# Side-chain recognition between a minibinder and a glyoxalase-like domain-containing protein

The target was a glyoxalase-like domain-containing protein.

Target sequence: MKSMTLNIQVVVDCKKPHELADWWAETLEWNVEPQDEGFIRSMIEQGYATEDQTITHNGKLVWAEGCAIVPAEDTDPNTGRRILFQTDPNPKSVKNRVHWDVRLEGRDKDDVRKQLEARGAKHLWTANQGPHEWHTMADPEGNEFCIS

Starting minibinder sequence: SSIVRETDEKYPGLTSSELDDVLSELADEAVEEVAEERGMEVTQVKARYYQFIGGRQVVQLTVVLENDGETVTVNVYVFQNDDNRMVIFIFIKN

The predicted pose of the binder on its target:
């Protein structure tokens, strides 16, 4: 049954959508939506796709255009929790005007910051509003986000 | 094993939301048909994904079927072709 309210999906344009999706899935403890090599090959056999619409990622045949991640416990894209990573030839050149906040759920933000830096993120600055403190970070493709 | 089939029916003029609904319903029907044919029951819906692949909306449904200790995983993909018929891919793995 459809909701009476509208829904949204987050889409991230990026250079390396499968790599960035893997990075964010690990960061959020989400899952990458599986892409089935058998289905991809059948689409090609049946004429609905071509080989140049595919690439190899970590030894597996995947769609070149990208993939999505979903929370491990909830795969309904109508809740707005799905993030789609898709290829875009245009590089990022300015600060994003939209970012998301990662809620750490009691994890130490300084420990998380160091873990993310070791995985290719960059710490940009730390700020506060009264007792509430957060780190602003850039992901491996330079997209800004906050942790707290 | 795998099965590919098309509907006899055409579904012209669907909105994006209506298309997802029809694709999802056909995926459910395909799983139910496999379960009935094999004498098995759906015991888990592992995932339902609403995707956009190569300019087409695709619904993927992954379920586990069981009967007396035997299990299989069924992956169903459904999308609309250029003739407005629905194409149903069914993959069954032990």
């Amino acid at each position: 049954m459809k909701s009476m309210t509208l829904n949204i999906q987050v889409v991230v344009d990026c250079k390396k959508p499968h790599e960035l999706a893997d990075w964010w899935a690990e960061t959020l403890e989400w899952n990458v939506e599986p892409q089935d090599e058998g289905f991809i090959r059948s689409m090609i056999e049946q004429g609905y796709a071509t080989e140049d619409q595919t690439i190899t990622h970590n030894g597996k045949l995947v769609w070149a255009e990208g993939c999505a991640i979903v929370p491990a416990e909830d795969t309904d894209p109508n809740t707005g929790r799905r993030i789609l990573f898709q290829t875009d030839p245009n590089p990022k050149s300015v600060k994003n005007r939209v970012h998301w906040d990662v809620r750490l759920e009691g994890r130490d933000k300084d420990d998380v910051r160091k873990q993310l830096e070791a995985r290719g993120a960059k710490h940009l600055w730390t700020a506060n509003q009264g007792p509430h403190e957060w780190h602003t970070m850039a992901d491996p493709e330079g997209n800004e986000f906050c942790i707290s | 094993s795998s099965i590919v089939r098309e509907t006899d029916e055409k579904y012209p003029g669907l909105t994006s939301s209506e298309l997802d609904d029809v694709l999802s319903e056909l995926a459910d029907e395909a799983v139910e048909e496999v379960a009935e044919e094999r004498g098995m029951e759906v015991t888990q819906v592992k995932a339902r994904y609403y995707q956009f692949i190569g300019g087409r909306q695709v619904v993927q449904l992954t379920v586990v079927l069981e009967n007396d200790g035997e299990t299989v995983t069924v992956n169903v993909y459904v999308f609309q072709n250029d003739d407005n018929r629905m194409v149903i891919f069914i993959f069954i793995k032990n």

All structures were predicted, and each effect on binding was computed from the modelled interface rather than measured.

## 1. Positions 4 and 93

Mutating binder valine 4 to isoleucine and lysine 93 to phenylalanine left predicted affinity about the same. The longer Ile4 rested against target Gln46, which valine had only grazed, but binder Phe89 lost that residue and binder Tyr50 lost target Pro77. Position 93 stayed peripheral. The starting design remained the template, the best design so far and the basis of the next variant.

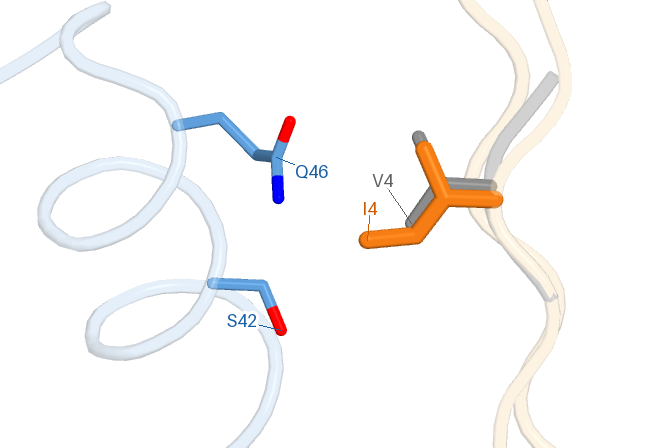
Valine 4 to isoleucine near target Ser42 and Gln46, with the old side chain in gray, the new in orange and target residues in blue. Here and below, any dashes link polar atoms that lie close in one sampled model; the description keeps to bonds found in a majority of the models.

## 2. Positions 50, 77 and 89

Changing tyrosine 50 to isoleucine, tyrosine 77 to phenylalanine and phenylalanine 89 to tryptophan was expected to reduce affinity. Ile50 no longer reached target Pro77. The two new aromatics kept their predecessors' partners, with Phe77 adding target Asp36 and Trp89 adding target Tyr48, so the contacts did not readily explain the decline.

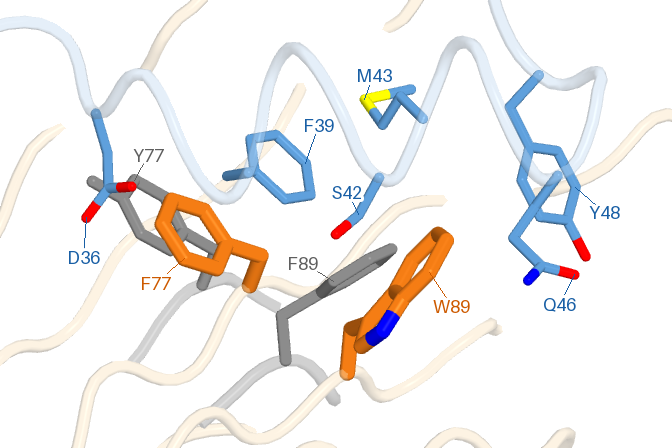
Phenylalanine 89 to tryptophan and tyrosine 77 to phenylalanine, with target Asp36, Phe39, Met43 and Tyr48.

## 3. Positions 48 and 77

With arginine 48 changed to lysine and tyrosine 77 to leucine, predicted affinity fell. Binder position 48 kept its charge and remained marginal to the interface. Leu77, on strand 4, still met target Phe39, although a branched aliphatic group may have matched that ring less well than tyrosine did.

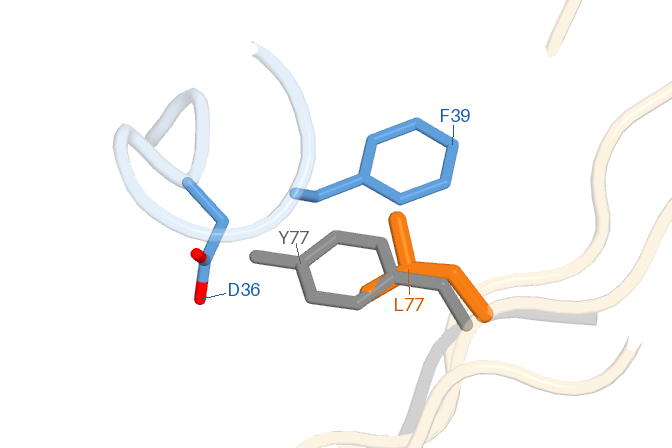
Tyrosine 77 to leucine beside target Asp36 and Phe39.

## 4. Positions 56 and 91

The mutations arginine 56 to alanine and phenylalanine 91 to alanine were expected to hurt binding severely. Arg56 had merely brushed target Tyr48, whereas Phe91, on strand 5, had covered Gly38 and Phe39 in a target helix. Neither alanine held a contact, and binder Phe89 lost target Gln46. Glycine leaves a helix surface open to a flat ring, so the loss of that cover plausibly contributed.

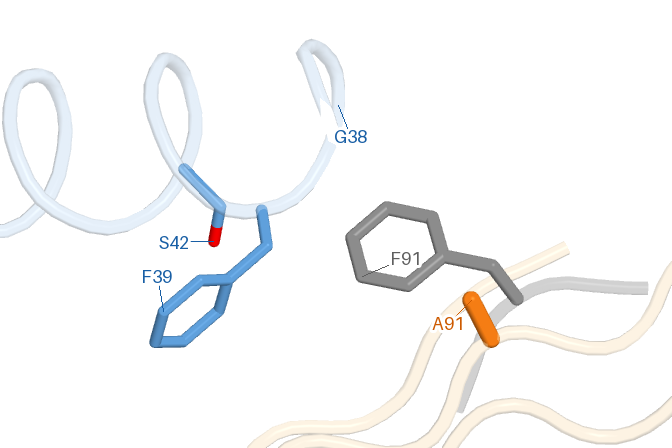
Phenylalanine 91 to alanine opposite target Gly38, Phe39 and Ser42.

## 5. Positions 48, 51 and 53

Predicted affinity fell when arginine 48 was mutated to leucine, glutamine 51 to asparagine and isoleucine 53 to arginine, all on strand 2. Ile53 had leaned on target Trp63; Arg53 instead formed a salt bridge with target Asp13 and a backbone hydrogen bond to Glu65. The binder shifted, bringing its Phe52 onto Trp63 but separating its Tyr49, Tyr50 and Gly54 from target Glu33, Pro77 and Glu65, respectively. The new ion pair apparently did not repay the rearrangement.

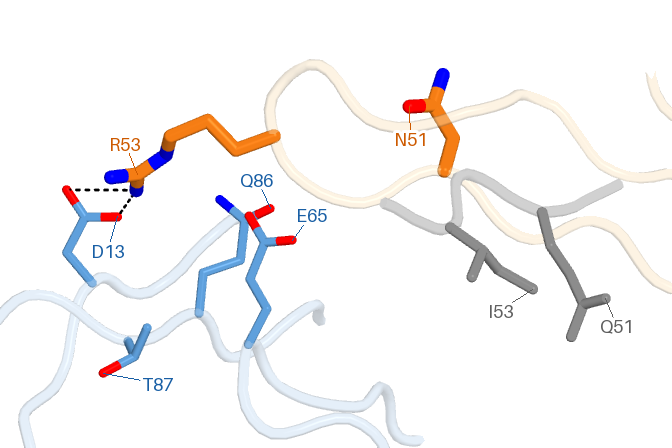
Isoleucine 53 to arginine and glutamine 51 to asparagine near target Asp13, Glu65, Gln86 and Thr87, with the old binder overlaid on the new pose.

## 6. Positions 51 and 91

A variant combining glutamine 51 to isoleucine with phenylalanine 91 to threonine was expected to reduce affinity. Position 51 stayed at the fringe. Thr91 hydrogen-bonded to target Asp36 but left Gly38 and Phe39; elsewhere, binder Ile53 reached Phe39 and binder Tyr50 lost target Pro77. Together with variant 4, this suggested that a small side chain was a poor substitute for the ring at 91.

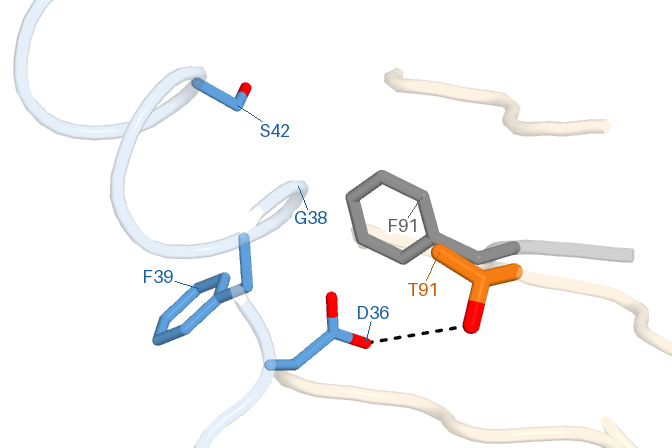
Phenylalanine 91 to threonine among target Asp36, Gly38, Phe39 and Ser42.

## 7. Positions 21, 50 and 79

Little change in predicted affinity followed from mutating aspartate 21 to glutamate, tyrosine 50 to arginine and phenylalanine 79 to leucine, and the template was kept. Leu79 preserved the packing against target Met43 and Tyr48. The salt bridge from Asp21 to target Lys2 disappeared, as did the contact from position 50 to target Pro77. In possible compensation, binder Tyr49 hydrogen-bonded to target Glu33 and met Arg82, while binder Ile53 reached Met43.

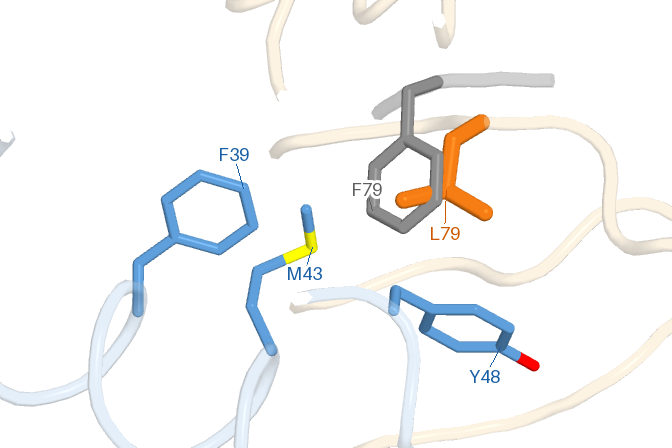
Phenylalanine 79 to leucine with target Phe39, Met43 and Tyr48.

## 8. Positions 53 and 79

On mutation of isoleucine 53 to leucine and phenylalanine 79 to tryptophan, predicted affinity fell sharply. In the template, Ile53 lay against target Trp63, and Phe79 against target Met43 and Tyr48. The variant could not be placed reliably on the target, so its contacts were unknown.

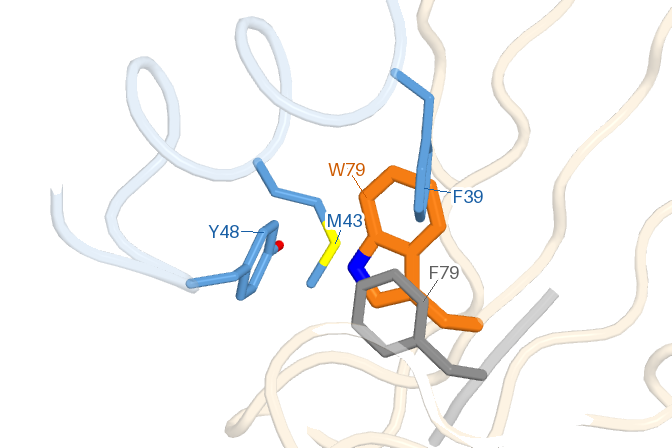
Phenylalanine 79 to tryptophan near target Phe39, Met43 and Tyr48.

## 9. Positions 60 and 79

Pairing glutamine 60 to valine with phenylalanine 79 to tryptophan was expected to reduce affinity greatly. Gln60 had only skimmed target Pro34, and again no dependable binding geometry emerged. Because this variant and the previous one shared Trp79, a reasonable inference was that the indole was too bulky for the space beside target Met43 and Tyr48.

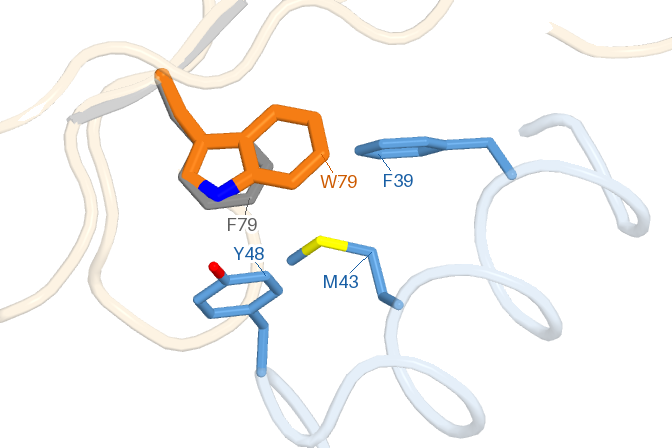
Phenylalanine 79 to tryptophan near target Phe39, Met43 and Tyr48, with the variant superimposed on the template's pose.

## 10. Positions 6 and 56

Changing glutamate 6 to threonine and arginine 56 to lysine was expected neither to help nor to hurt. Position 6 remained at the edge of target Tyr48. Lys56, on strand 3, settled against that ring, as a long methylene chain can, but the closer contact brought no evident advantage and was not carried forward.

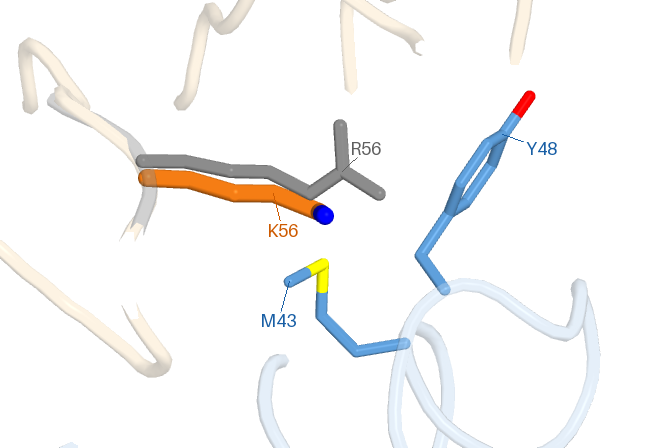
Arginine 56 to lysine beside target Met43 and Tyr48.

## 11. Positions 56 and 77

Predicted affinity fell steeply with arginine 56 changed to aspartate and tyrosine 77 to isoleucine. The binder's placement became too uncertain to assign contacts. One mutation reversed a charge near target Tyr48 and the other removed an aromatic partner of target Phe39; either or both could have been responsible.

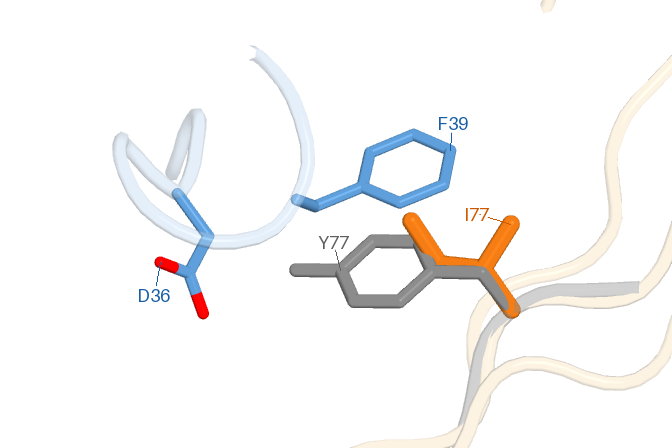
Tyrosine 77 to isoleucine near target Asp36 and Phe39, with the variant superimposed on the template's pose.

## 12. Positions 50 and 56

Mutating tyrosine 50 to tryptophan and arginine 56 to phenylalanine kept predicted affinity level, and the template stood. Trp50 made no lasting contact, but binder Tyr49 took over target Pro77. Phe56 lay against target Tyr48, suggesting that position 56 tolerated an aromatic ring as well as a long cationic chain.

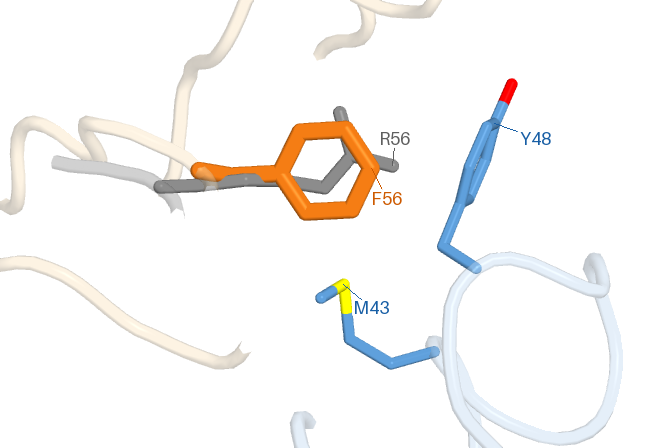
Arginine 56 to phenylalanine beside target Met43 and Tyr48.

## 13. Positions 49 and 75

With tyrosine 49 mutated to arginine and asparagine 75 to aspartate, predicted affinity rose. Tyr49 had rested on target loop residues Glu33 and Pro34; Arg49 both packed along Glu33 and formed a salt bridge with it. Asp75, however, put a negative charge near target Asp36. The ion pair may have outweighed that repulsion, though neither mutation was tested alone. Both entered the template.

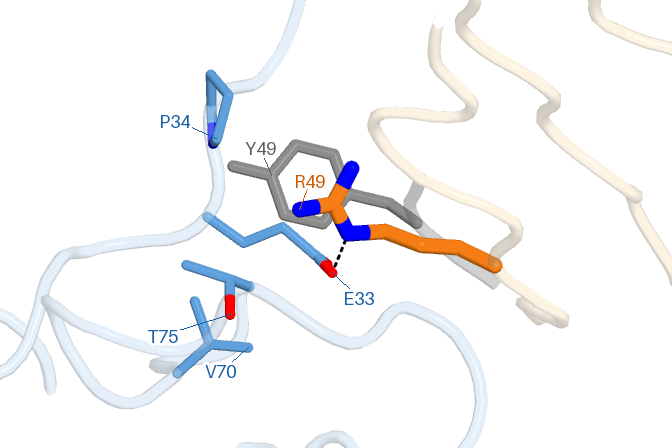
Tyrosine 49 to arginine with target Glu33, Pro34, Val70 and Thr75.

## 14. Positions 50, 53 and 81

The combination of tyrosine 50 to glutamine, isoleucine 53 to glycine and asparagine 81 to aspartate was expected to hurt. Position 50 stayed peripheral, and Asp81 still met target Tyr48. Lacking a side chain, Gly53 only grazed target Trp63, while binder Phe52 moved onto target Trp63 and Met43. Binder Arg49 and Phe91 lost their packing with target Glu33 and Gly38, respectively, suggesting that the disturbance had spread.

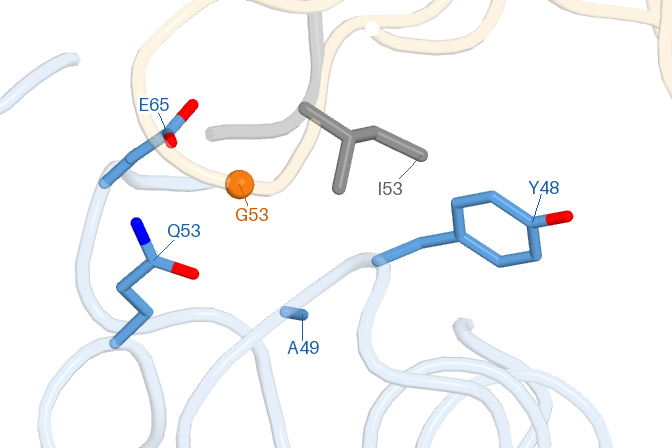
Isoleucine 53 to glycine near target Tyr48, Ala49, Gln53 and Glu65, with the old binder overlaid on the new pose.

## 15. Positions 4, 54 and 79

Changing valine 4 to isoleucine, glycine 54 to alanine and phenylalanine 79 to leucine was expected to enhance affinity. Ala54, in a loop, kept the backbone hydrogen bond to target Glu65 and added packing against target Ala49 and Trp63, where its methyl group may have filled a small gap. Ile4 and Leu79 retained the existing partners. Binder Arg56 closed onto target Tyr48 as binder Glu6 lost a hydrogen bond to it. The three mutations, their separate effects unresolved, joined the template.

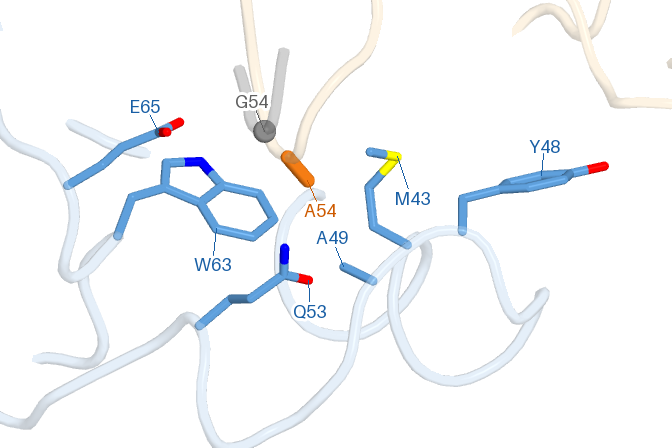
Glycine 54 to alanine among target Tyr48, Ala49, Trp63 and Glu65.

## 16. Positions 77 and 87

A large fall in predicted affinity accompanied tyrosine 77 to valine and valine 87 to arginine. Val77 still touched target Phe39, but Arg87 traded nonpolar contact with target Tyr48 for a hydrogen bond to Gln46. Binder Ala54 also lost its backbone bond to target Glu65. Poorer packing around both target rings was a plausible cause.

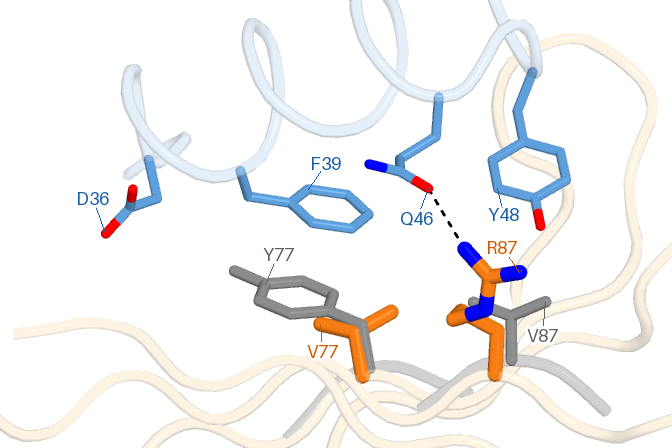
Valine 87 to arginine and tyrosine 77 to valine, with target Asp36, Phe39, Gln46 and Tyr48.

## 17. Positions 13 and 40

Mutating glycine 13 to asparagine and methionine 40 to alanine made no appreciable difference to predicted affinity. Both positions lay in binder loops without persistent target contact before or after, and neither mutation was retained.

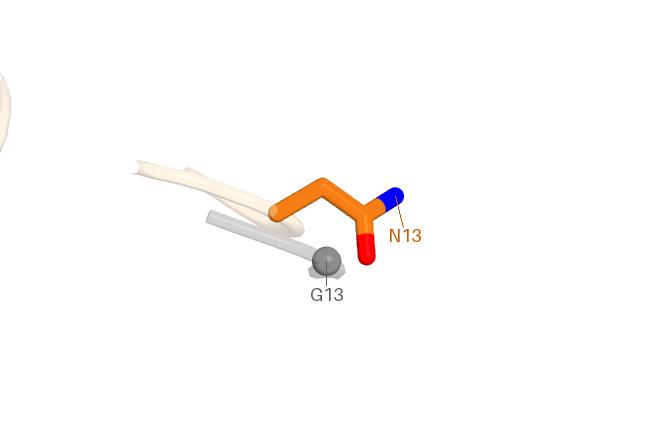
Glycine 13 to asparagine, with no target residue near enough to be shown.

## 18. Positions 53 and 58

Predicted affinity rose when isoleucine 53 was changed to asparagine and valine 58 to isoleucine. Asn53 stayed against target Trp63 while adding a hydrogen bond to Glu65. On strand 3, Val58 had scarcely reached target Phe39; Ile58, one carbon larger, engaged both Phe39 and Met43. Binder Phe89 lost Met43, and binder Arg49 gained target Pro34. The polar bond and the fuller packing may both have contributed, and both mutations were kept.

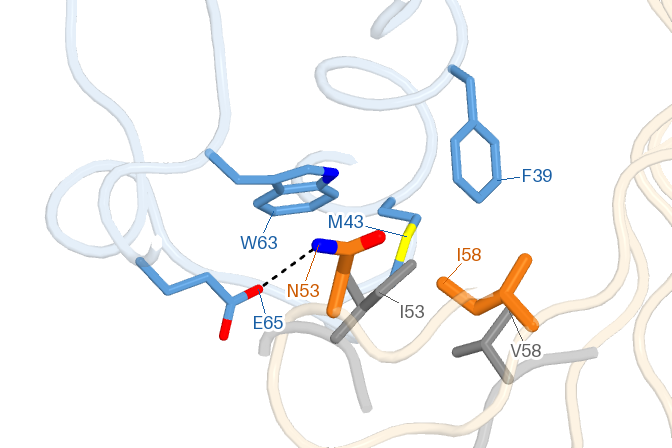
Isoleucine 53 to asparagine and valine 58 to isoleucine, with target Phe39, Met43, Trp63 and Glu65.

## The resulting design

Variant 18 was the best overall, with a confidently modelled interface and predicted affinity far above that of the starting design. It carried Ile4, Arg49, Asn53, Ala54, Ile58, Asp75 and Leu79.

Final sequence: SSIIRETDEKYPGLTSSELDDVLSELADEAVEEVAEERGMEVTQVKARRYQFNAGRQIVQLTVVLENDGETVTVDVYVLQNDDNRMVIFIFIKN

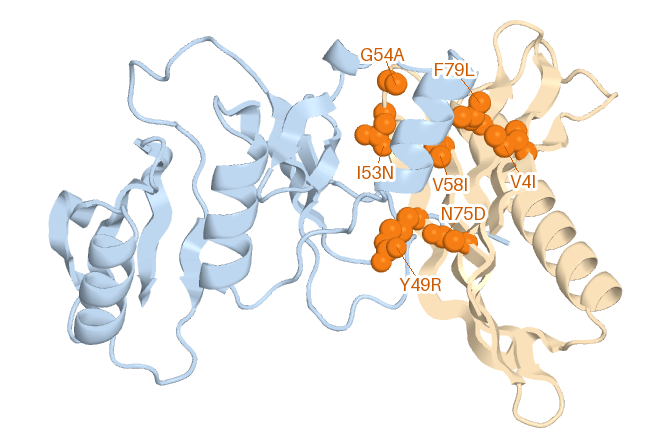
The whole final complex, with the target in pale blue, the binder in pale orange and side chains that differ from the start as orange spheres.

## What the predictions favored

The predictions favored a largely nonpolar binder sheet against target Phe39, Met43 and Tyr48. Binder Tyr77 and Phe91 supplied rings against Phe39, and binder Phe89 spanned the target from Phe39 to Tyr48. Medium-sized aliphatic side chains at binder positions 58, 79 and 87 completed this patch, bordered by Ile4 on target Gln46 and by Arg56 and Asn81 on Tyr48.

Near target Trp63 and Glu65, the preferred binder combined packing with hydrogen bonding through Asn53 and a small Ala54. Arginine at binder position 49 suited target Glu33 and Pro34, although the final model showed packing there without the earlier salt bridge. Binder Asp75 remained close to a like charge, and its own value was never established.

The changes to avoid, all inferred from combined mutations, were replacing Tyr77, shrinking Phe91, and introducing tryptophan at 79, arginine at 87, alanine or aspartate at 56, or glycine or arginine at 53. New polar bonds tended to accompany higher predicted affinity when the residue kept packing against the target, and lower predicted affinity when they took the place of that packing.